The target is an alpha/beta hydrolase from Lactobacillaceae, and the binder is a 66-residue minibinder.

Target sequence: MNKNQRPVLYVHGFRGGDYTTEKMVKSGLNYTGKTEFLKALINWRGRITYEGTWTQDEHPIIQVVFQNKWVGENQIAHWLTRLIFDLRNKYQFTEYDAIGHSLGAVSLVIANLFEKHHAYLPKMNHLVLIAGPFNGILGLNDLPNINRFTSSGKPAFMSPTYFRIYMNRNNISTSLSVLNIYGNVGDYSNSDKYVSVTSAKSISYILAARVKEFIDFPVDGSKAEHSLLHNDSDILQKINLFIYAPHASDFS

Starting binder sequence: GSPFKSDEDFDEYYSKTFDKEFEFTEELLELRKAEFLKTAEAGEVTDKEYKAFMDFYDKKKKAFNS

The two are predicted to dock like this:
């Protein structure tokens, strides 16, 4: 008989580390009245080691750290899926929540596409996407840098990664609840300085009509900058309410 | 328990099922072109955007054939 825990994974992005998600993890610990969490260290070859504690409450907190700073979203998604597989072998859970920053957000959506292929893998329940470059990063697209929405909400150009998510959209979990957070610093770029509003918001075209719940949460001002957004106290409260606050089903 | 014998068994399953689908390939380029052309046929791209995509496509197609 499966134990009824729903762990929460915190996933940093490209060239990040434990420092990237540290404030988010601390805020989750404070919100749930805990001091202990599990750190999952994934080395440069994808081998997993653990530090800390899988707690016995409803929401064990897992901070995911990729020691290889040069991996892309596809490799990160593979390693995330292996991590969930490894945790499932150790702990009896059928659902989990995840919070991803930047490339970590993209990788979590890709991981969700795979989960539909195997019943043994636990399913994402609540997913927070922060500053995800779903349709490219400023200056790093393989097309001319045009991040325009058509009248239907479809991006005028689809990056290779965006297109692959789009092509596989029927694999996205219909029971998923999504909070999509993105920033505009208020300069000429309409971006968080690295990821445009249109790139981060573009995932809505794929997910919003398919998932159980999809919430866009735009953030403006200097606090919306790519490396600051996920550390802002108001944003941390929004995340913690979305993940940890009681849901109507929790009172059954 | 686990339906897989080892981490290597899981990695093989993942790779066969999913991993290589996300490599940039000539097939992916053709599918992206087909989707772009549907958007263009719906009247939802400008002439400038159409030219930009076709120039990009021609360059990438040439690179695969080199």
């Amino acid at each position: 008989m499966n134990k009824n825990q729903r762990p929460v994974l915190y996933v940093h992005g490209f060239r990040g580390g434990d420092y990237t998600t540290e404030k988010m993890v601390k805020s989750g610990l404070n919100y749930t009245g805990k001091t202990e969490f599990l750190k999952a260290l994934i080395n440069w070859r994808g081998r997993i080691t653990y530090e800390g504690t899988w707690t016995q409450d409803e929401h064990p907190i897992i901070q995911v750290v990729f020691q290889n700073k040069w991996v892309g979203e596809n490799q990160i998604a593979h390693w995330l899926t292996r991590l969930i597989f490894d945790l499932r072998n150790k702990y009896q859970f059928t659902e989990y929540d995840a919070i991803g920053h930047s490339l970590g957000a993209v990788s979590l959506v890709i991981a969700n596409l795979f989960e539909k292929h195997h019943a043994y893998l636990p399913k994402m329940n609540h997913l927070v996407l922060i500053a995800g470059p779903f349709n490219g990063i400023l200056g790093l697209n393989d097309l001319p840098n045009i991040n325009r929405f058509t009248s239907s909400g479809k991006p005028a150009f689809m990056s290779p990664t965006y297109f692959r998510i789009y092509m596989n959209r029927n694999n996205i979990s219909t029971s998923l609840s999504v909070l999509n957070i993105y920033g505009n610093v208020g300069d000429y770029s309409n971006s968080d300085k690295y990821v445009s509003v249109t790139s981060a918001k573009s995932i809505s075209y794929i997910l919003a009509a398919r998932v159980k719940e999809f919430i866009d949460f735009p953030v403006d001002g200097s606090k919306a900058e790519h490396s600051l957004l996920h550390n802002d106290s108001d944003i941390l409260q929004k995340i913690n309410l979305f993940i940890y606050a009681p849901h109507a089903s929790d009172f059954s | 328990g686990s339906p897989f014998k080892s981490d290597e068994d899981f990695d093989e399953y993942y790779s066969k099922t999913f991993d290589k689908e996300f490599e940039f390939t000539e097939e992916l380029l053709e599918l992206r072109k087909a989707e772009f052309l549907k958007t263009a046929e719906a009247g939802e791209v400008t002439d400038k955007e159409y030219k930009a995509f076709m120039d990009f496509y021609d360059k990438k197609k040439k690179a695969f054939n080199s």

The structures and the binding outcomes described here all came from a structure prediction model, and none of them was measured in an experiment.

The first step was F24Y, in the loop between the binder's first two helices. It scored below the starting design. F24 had packed against the target's P160, whereas Y24 made only marginal contact with P160 and R164. Elsewhere, the binder's Y14 gained a hydrogen bond to the backbone of the target's H78, but F18 lost its packing on L113 and F114. Tyrosine is phenylalanine plus a polar hydroxyl, and that group may have sat less comfortably against the proline here. The starting design remained the current lead.

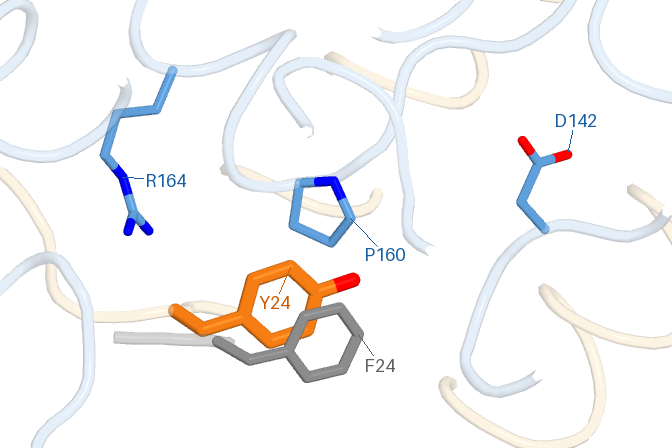
Close-up of F24Y with the target's D142, P160 and R164; the old side chain is gray, the new one orange and the target's residues blue. Here and below, any dashes link polar atoms that lie close in one sampled model; the description keeps to bonds found in a majority of the models.

The second step was Y14F, in the middle of helix 1, and its predicted affinity was far lower. Y14 had packed on the target's H78, T81 and F114. With F14 the model no longer settled on a trustworthy placement of the binder, so the new contacts can't be read. The mutation removes only a hydroxyl, which suggests that this group matters, although the packing seen before doesn't show how. Y14 stayed.

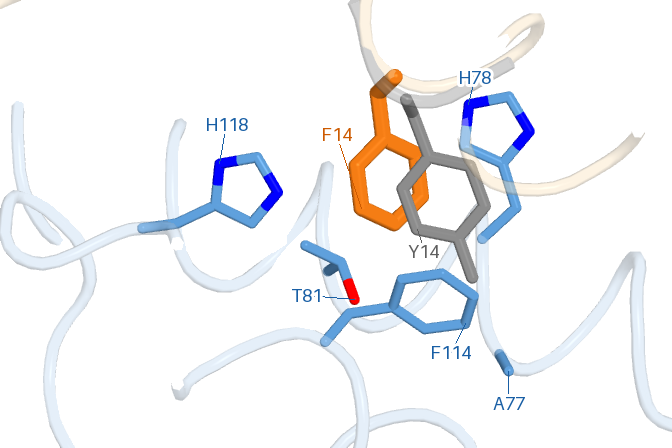
Close-up of Y14F with the target's A77, H78, T81, F114 and H118.

Next came E49L, on helix 3. This one was predicted to bind better than the starting design and became the current lead. E49 had formed a salt bridge with the target's R148 while packing on F157. L49 gave up the charge pairing and packed on I146, A156 and F157 instead. There were small shifts elsewhere: the binder's D7 and D11 now packed on R82 and T39 on A156, while S2 lost F85, F36 lost F157 and F56 lost D142. A likely reason for the gain is that a greasy side chain suits this mostly apolar patch better than a charged one, even at the cost of a salt bridge.

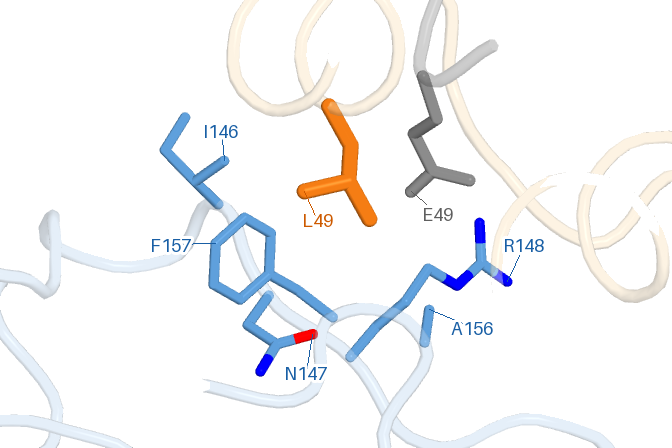
Close-up of E49L with the target's I146, N147, R148, A156 and F157.

L28V, on helix 2, was made on top of E49L. It was expected to enhance affinity, and it replaced the current lead. L28 had packed on the target's F163 and R164; V28 kept both and added M167. The binder's A52 also picked up a contact with L143. Valine is smaller than leucine but still apolar, and its shape may simply fit better beside F163 and M167.

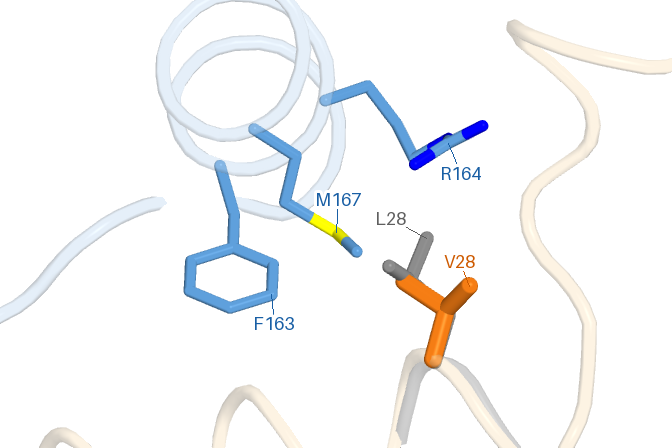
Close-up of L28V with the target's F163, R164 and M167.

The fifth step was E21D, near the end of helix 1. It ranked below the current lead. The hydrogen bond from the binder's backbone at this position to the target's R164 was there both before and after, so the side chain swap didn't break it. What disappeared lay elsewhere: D11's packing on R82 and A52's on L143. Aspartate carries the same charge on a shorter side chain, so length may matter here, but the contacts don't really explain the drop. E21 was kept.

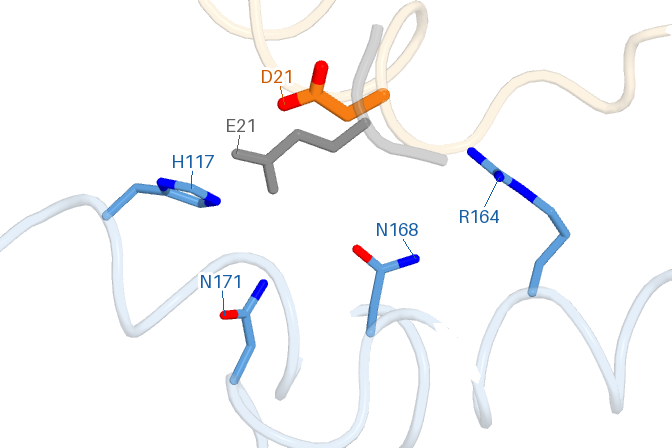
Close-up of E21D with the target's H117, R164, N168 and N171.

P3A, in the loop leading into helix 1, was predicted to impair binding. P3 had packed on the target's Y120, and A3 held no steady contact with the target at all. L49 regained packing on A156, which evidently didn't make up for it. The simplest reading is that alanine is too small to cover the tyrosine ring. The current lead didn't change.

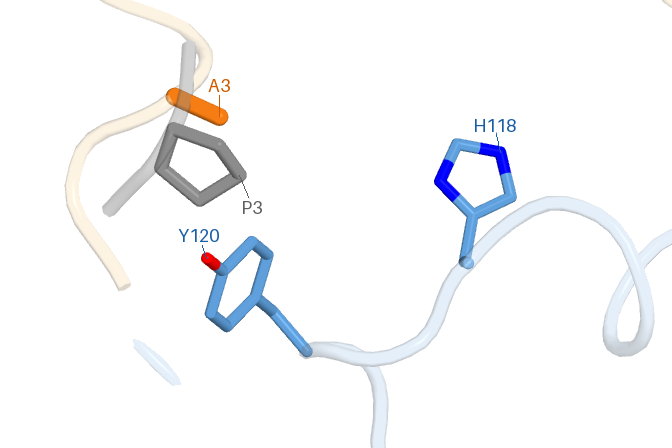
Close-up of P3A with the target's H118 and Y120.

F53L, on helix 3, also came out with lower predicted affinity than the current lead. Both F53 and L53 packed on the target's F157, so the main contact survived in name. Around it, T17 gained F114 and E35 gained M158, while F10 lost F114 and F22 lost N74 and I165. Leucine has no aromatic ring to set against F157, which may be why it did less well. F53 stayed.

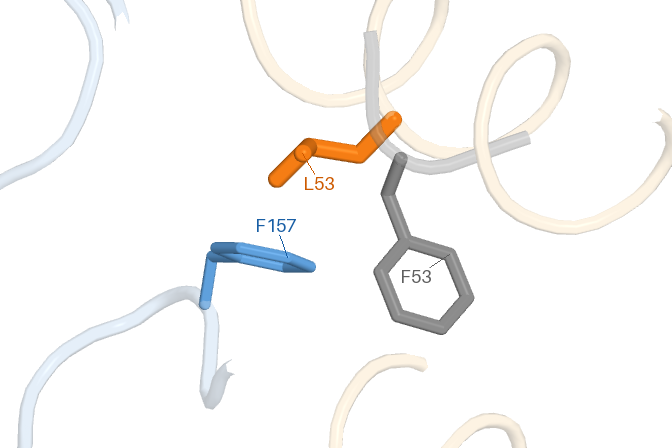
Close-up of F53L with the target's F157.

The eighth step returned to position 28 with V28Q, and it scored far below the current lead. V28 had packed on the target's F163, R164 and M167, while Q28 only grazed F163 and R164. L49 gained A156, but F22 lost N74 and I165, and the hydrogen bond from E23's backbone to R164 was gone. Glutamine is polar but uncharged, so it probably gave up valine's apolar packing without offering R164 a charge in return. V28 was kept.

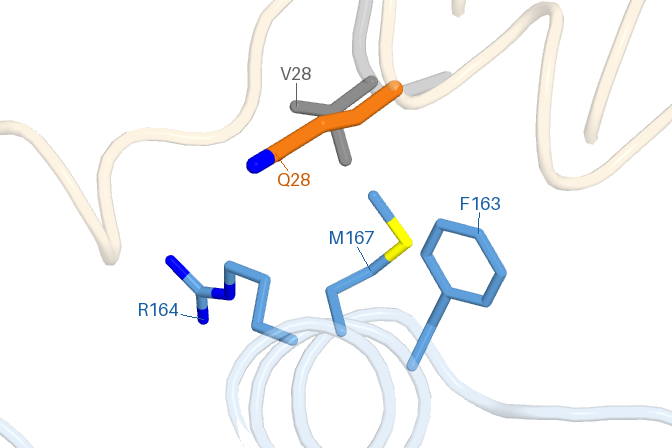
Close-up of V28Q with the target's F163, R164 and M167.

V28A tested the same spot with a smaller side chain. It was predicted to bind worse than the current lead. A28 made only slight contact with F163 and M167 and lost R164. The hydrogen bond from E21's backbone to R164 went too, along with E35's packing on F163 and A52's on L143. Alanine is apolar like valine, so the likely shortfall is size. V28 held its place again.

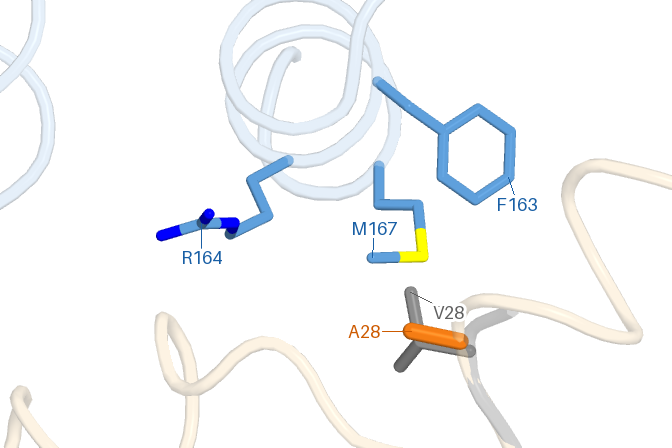
Close-up of V28A with the target's F163, R164 and M167.

The tenth step was F24Y once more, now in a binder that also carried V28 and L49. This time it scored above the current lead and took its place. Both F24 and Y24 packed on the target's P160 and R164, so the tyrosine no longer cost any contact at its own position. L49 gained A156 and A52 lost L143. The same mutation had ranked lower in the starting design, so its value seems to depend on the surroundings; the matching contacts don't say where the gain comes from.

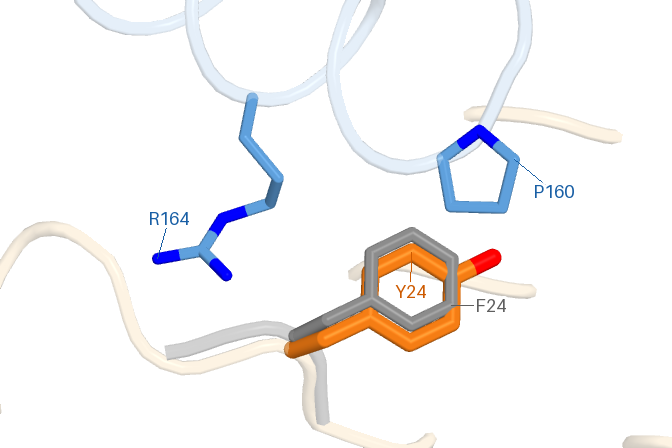
Close-up of F24Y, in the binder carrying V28 and L49, with the target's P160 and R164.

E23W, in the same loop, was expected to reduce affinity relative to the current lead. E23 had contributed a hydrogen bond from its backbone to R164. W23 lost that bond and packed its large ring system on F163, R164 and M167. T17 gained F114 and H117, and K20 gained N74. Against that, E21 lost its hydrogen bonds to H117 and R164, and F22 lost N74. A side chain this bulky probably pushed its neighbors out of place, costing more than its own packing returned. E23 stayed.

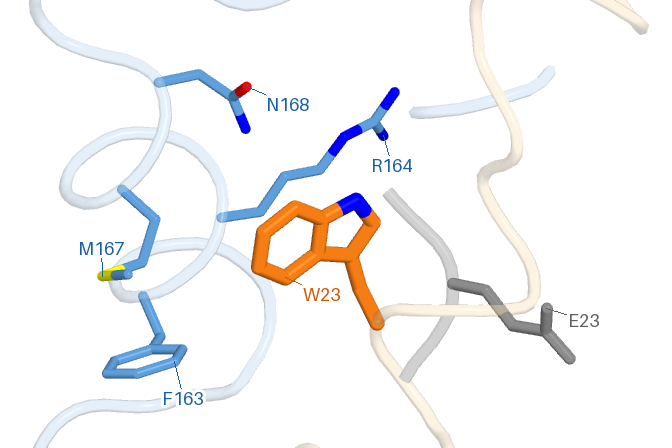
Close-up of E23W, with the old binder laid onto the new pose, and the target's F163, R164, M167 and N168.

F22L, at the end of helix 1, left the predicted affinity about level with the current lead. F22 had packed on the target's N74, I110, L113, R164 and I165; L22 packed only on N74. The hydrogen bond from the backbone here to R164 was kept. F4 gained Y120 and D19 gained a hydrogen bond to H78, while P3 and F4 lost H118 and Y13 lost its hydrogen bond to the backbone of H117. Leucine is still apolar, which may be enough at this position. With no clear gain, F22 was retained.

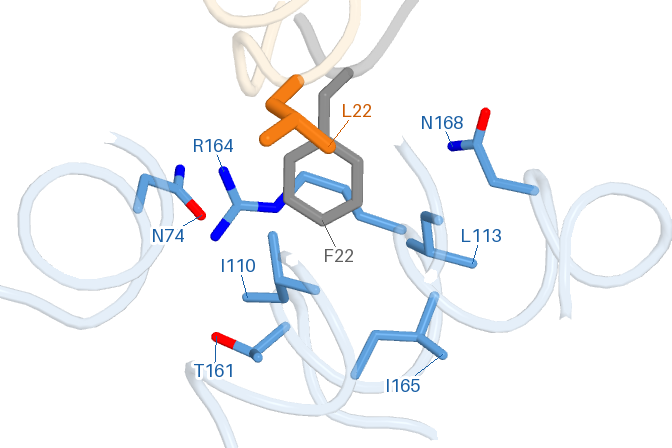
Close-up of F22L with the target's N74, I110, L113, T161, R164, I165 and N168.

The next mutation was V28D, again on helix 2 and now alongside Y24. It was predicted to improve binding and became the current lead. D28 lost M167, kept F163 and R164, and formed a salt bridge with R164. Y24 gained packing on F163, and R32 shifted its hydrogen bond from the backbone of M158 to that of A156. An acid facing the target's arginine is a natural match, and that attraction probably outweighs the lost apolar contact.

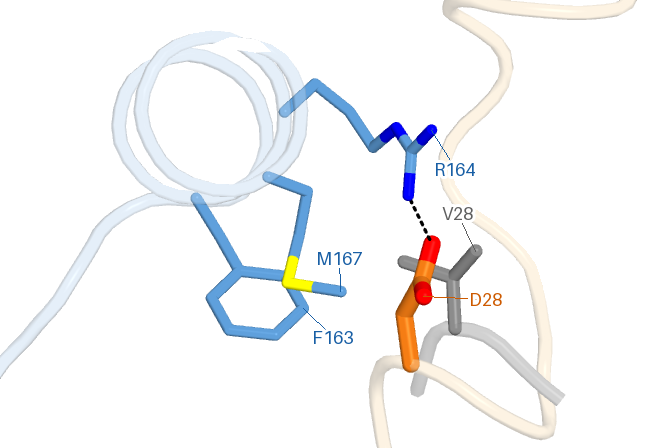
Close-up of V28D with the target's F163, R164 and M167.

F18N, in the middle of helix 1, scored far below the current lead. F18 had packed on the target's I110, L113 and F114, and N18 kept only F114. F10 and Y13 both lost F114 as well, while D7 gained a salt bridge with R82. A small polar side chain is a poor substitute for an aromatic ring among apolar residues, and the new salt bridge didn't rescue it. F18 stayed.

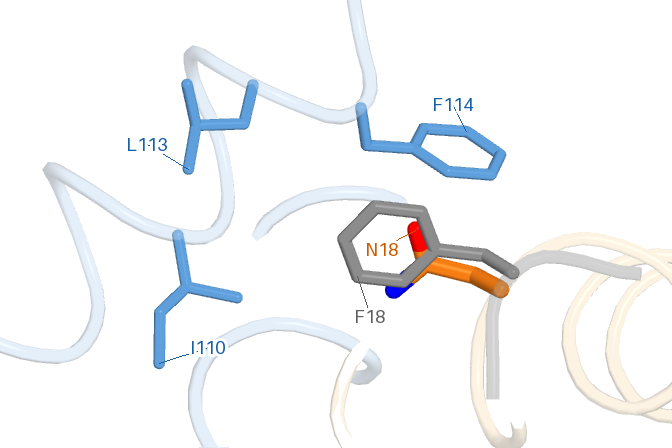
Close-up of F18N with the target's I110, L113 and F114.

The fifteenth step was R32S, on helix 2, and its predicted affinity was essentially unchanged. R32 had made a hydrogen bond to the backbone of A156 and packed on M158 and F163. S32 kept only F163. The arginine's extra contacts therefore seem to add little by this prediction. R32 was kept.

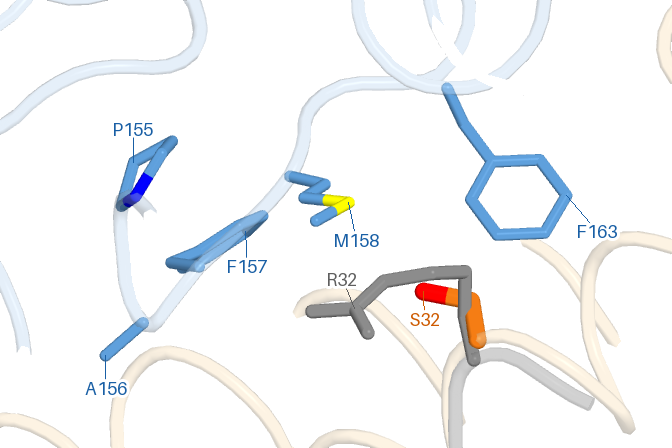
Close-up of R32S with the target's P155, A156, F157, M158 and F163.

The best design overall is therefore the one carrying F24Y, L28D and E49L, which was predicted to bind far better than the starting design.

Final binder sequence: GSPFKSDEDFDEYYSKTFDKEFEYTEEDLELRKAEFLKTAEAGEVTDKLYKAFMDFYDKKKKAFNS

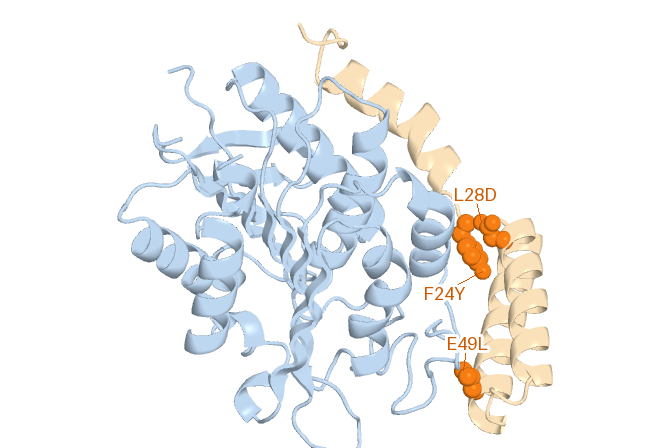
The whole final complex, with the target in pale blue, the binder in pale orange and the side chains that differ from the start as orange spheres.

Taken together, the predictions favor a binder whose first helix sets aromatic side chains against the target. F18 should stay large and apolar over I110, L113 and F114, and Y14 should keep its hydroxyl. Position 22 tolerated leucine as well as phenylalanine. On helix 3, an apolar residue at 49 beside I146 and a phenylalanine at 53 against F157 are favored. Position 28, next to F163 and R164, did well with valine and better still with aspartate, which can pair with the arginine; alanine and glutamine both fell short, though they were tried with F24 rather than Y24. Tyrosine at 24 helped only once V28 and L49 were present, and which of those mattered wasn't separated. P3, E21 and E23 are best left alone, while R32 looks open to change. The things to avoid are shrinking the residues that pack on the target, putting uncharged polar groups where it is apolar, and crowding the loop near R164 with bulk.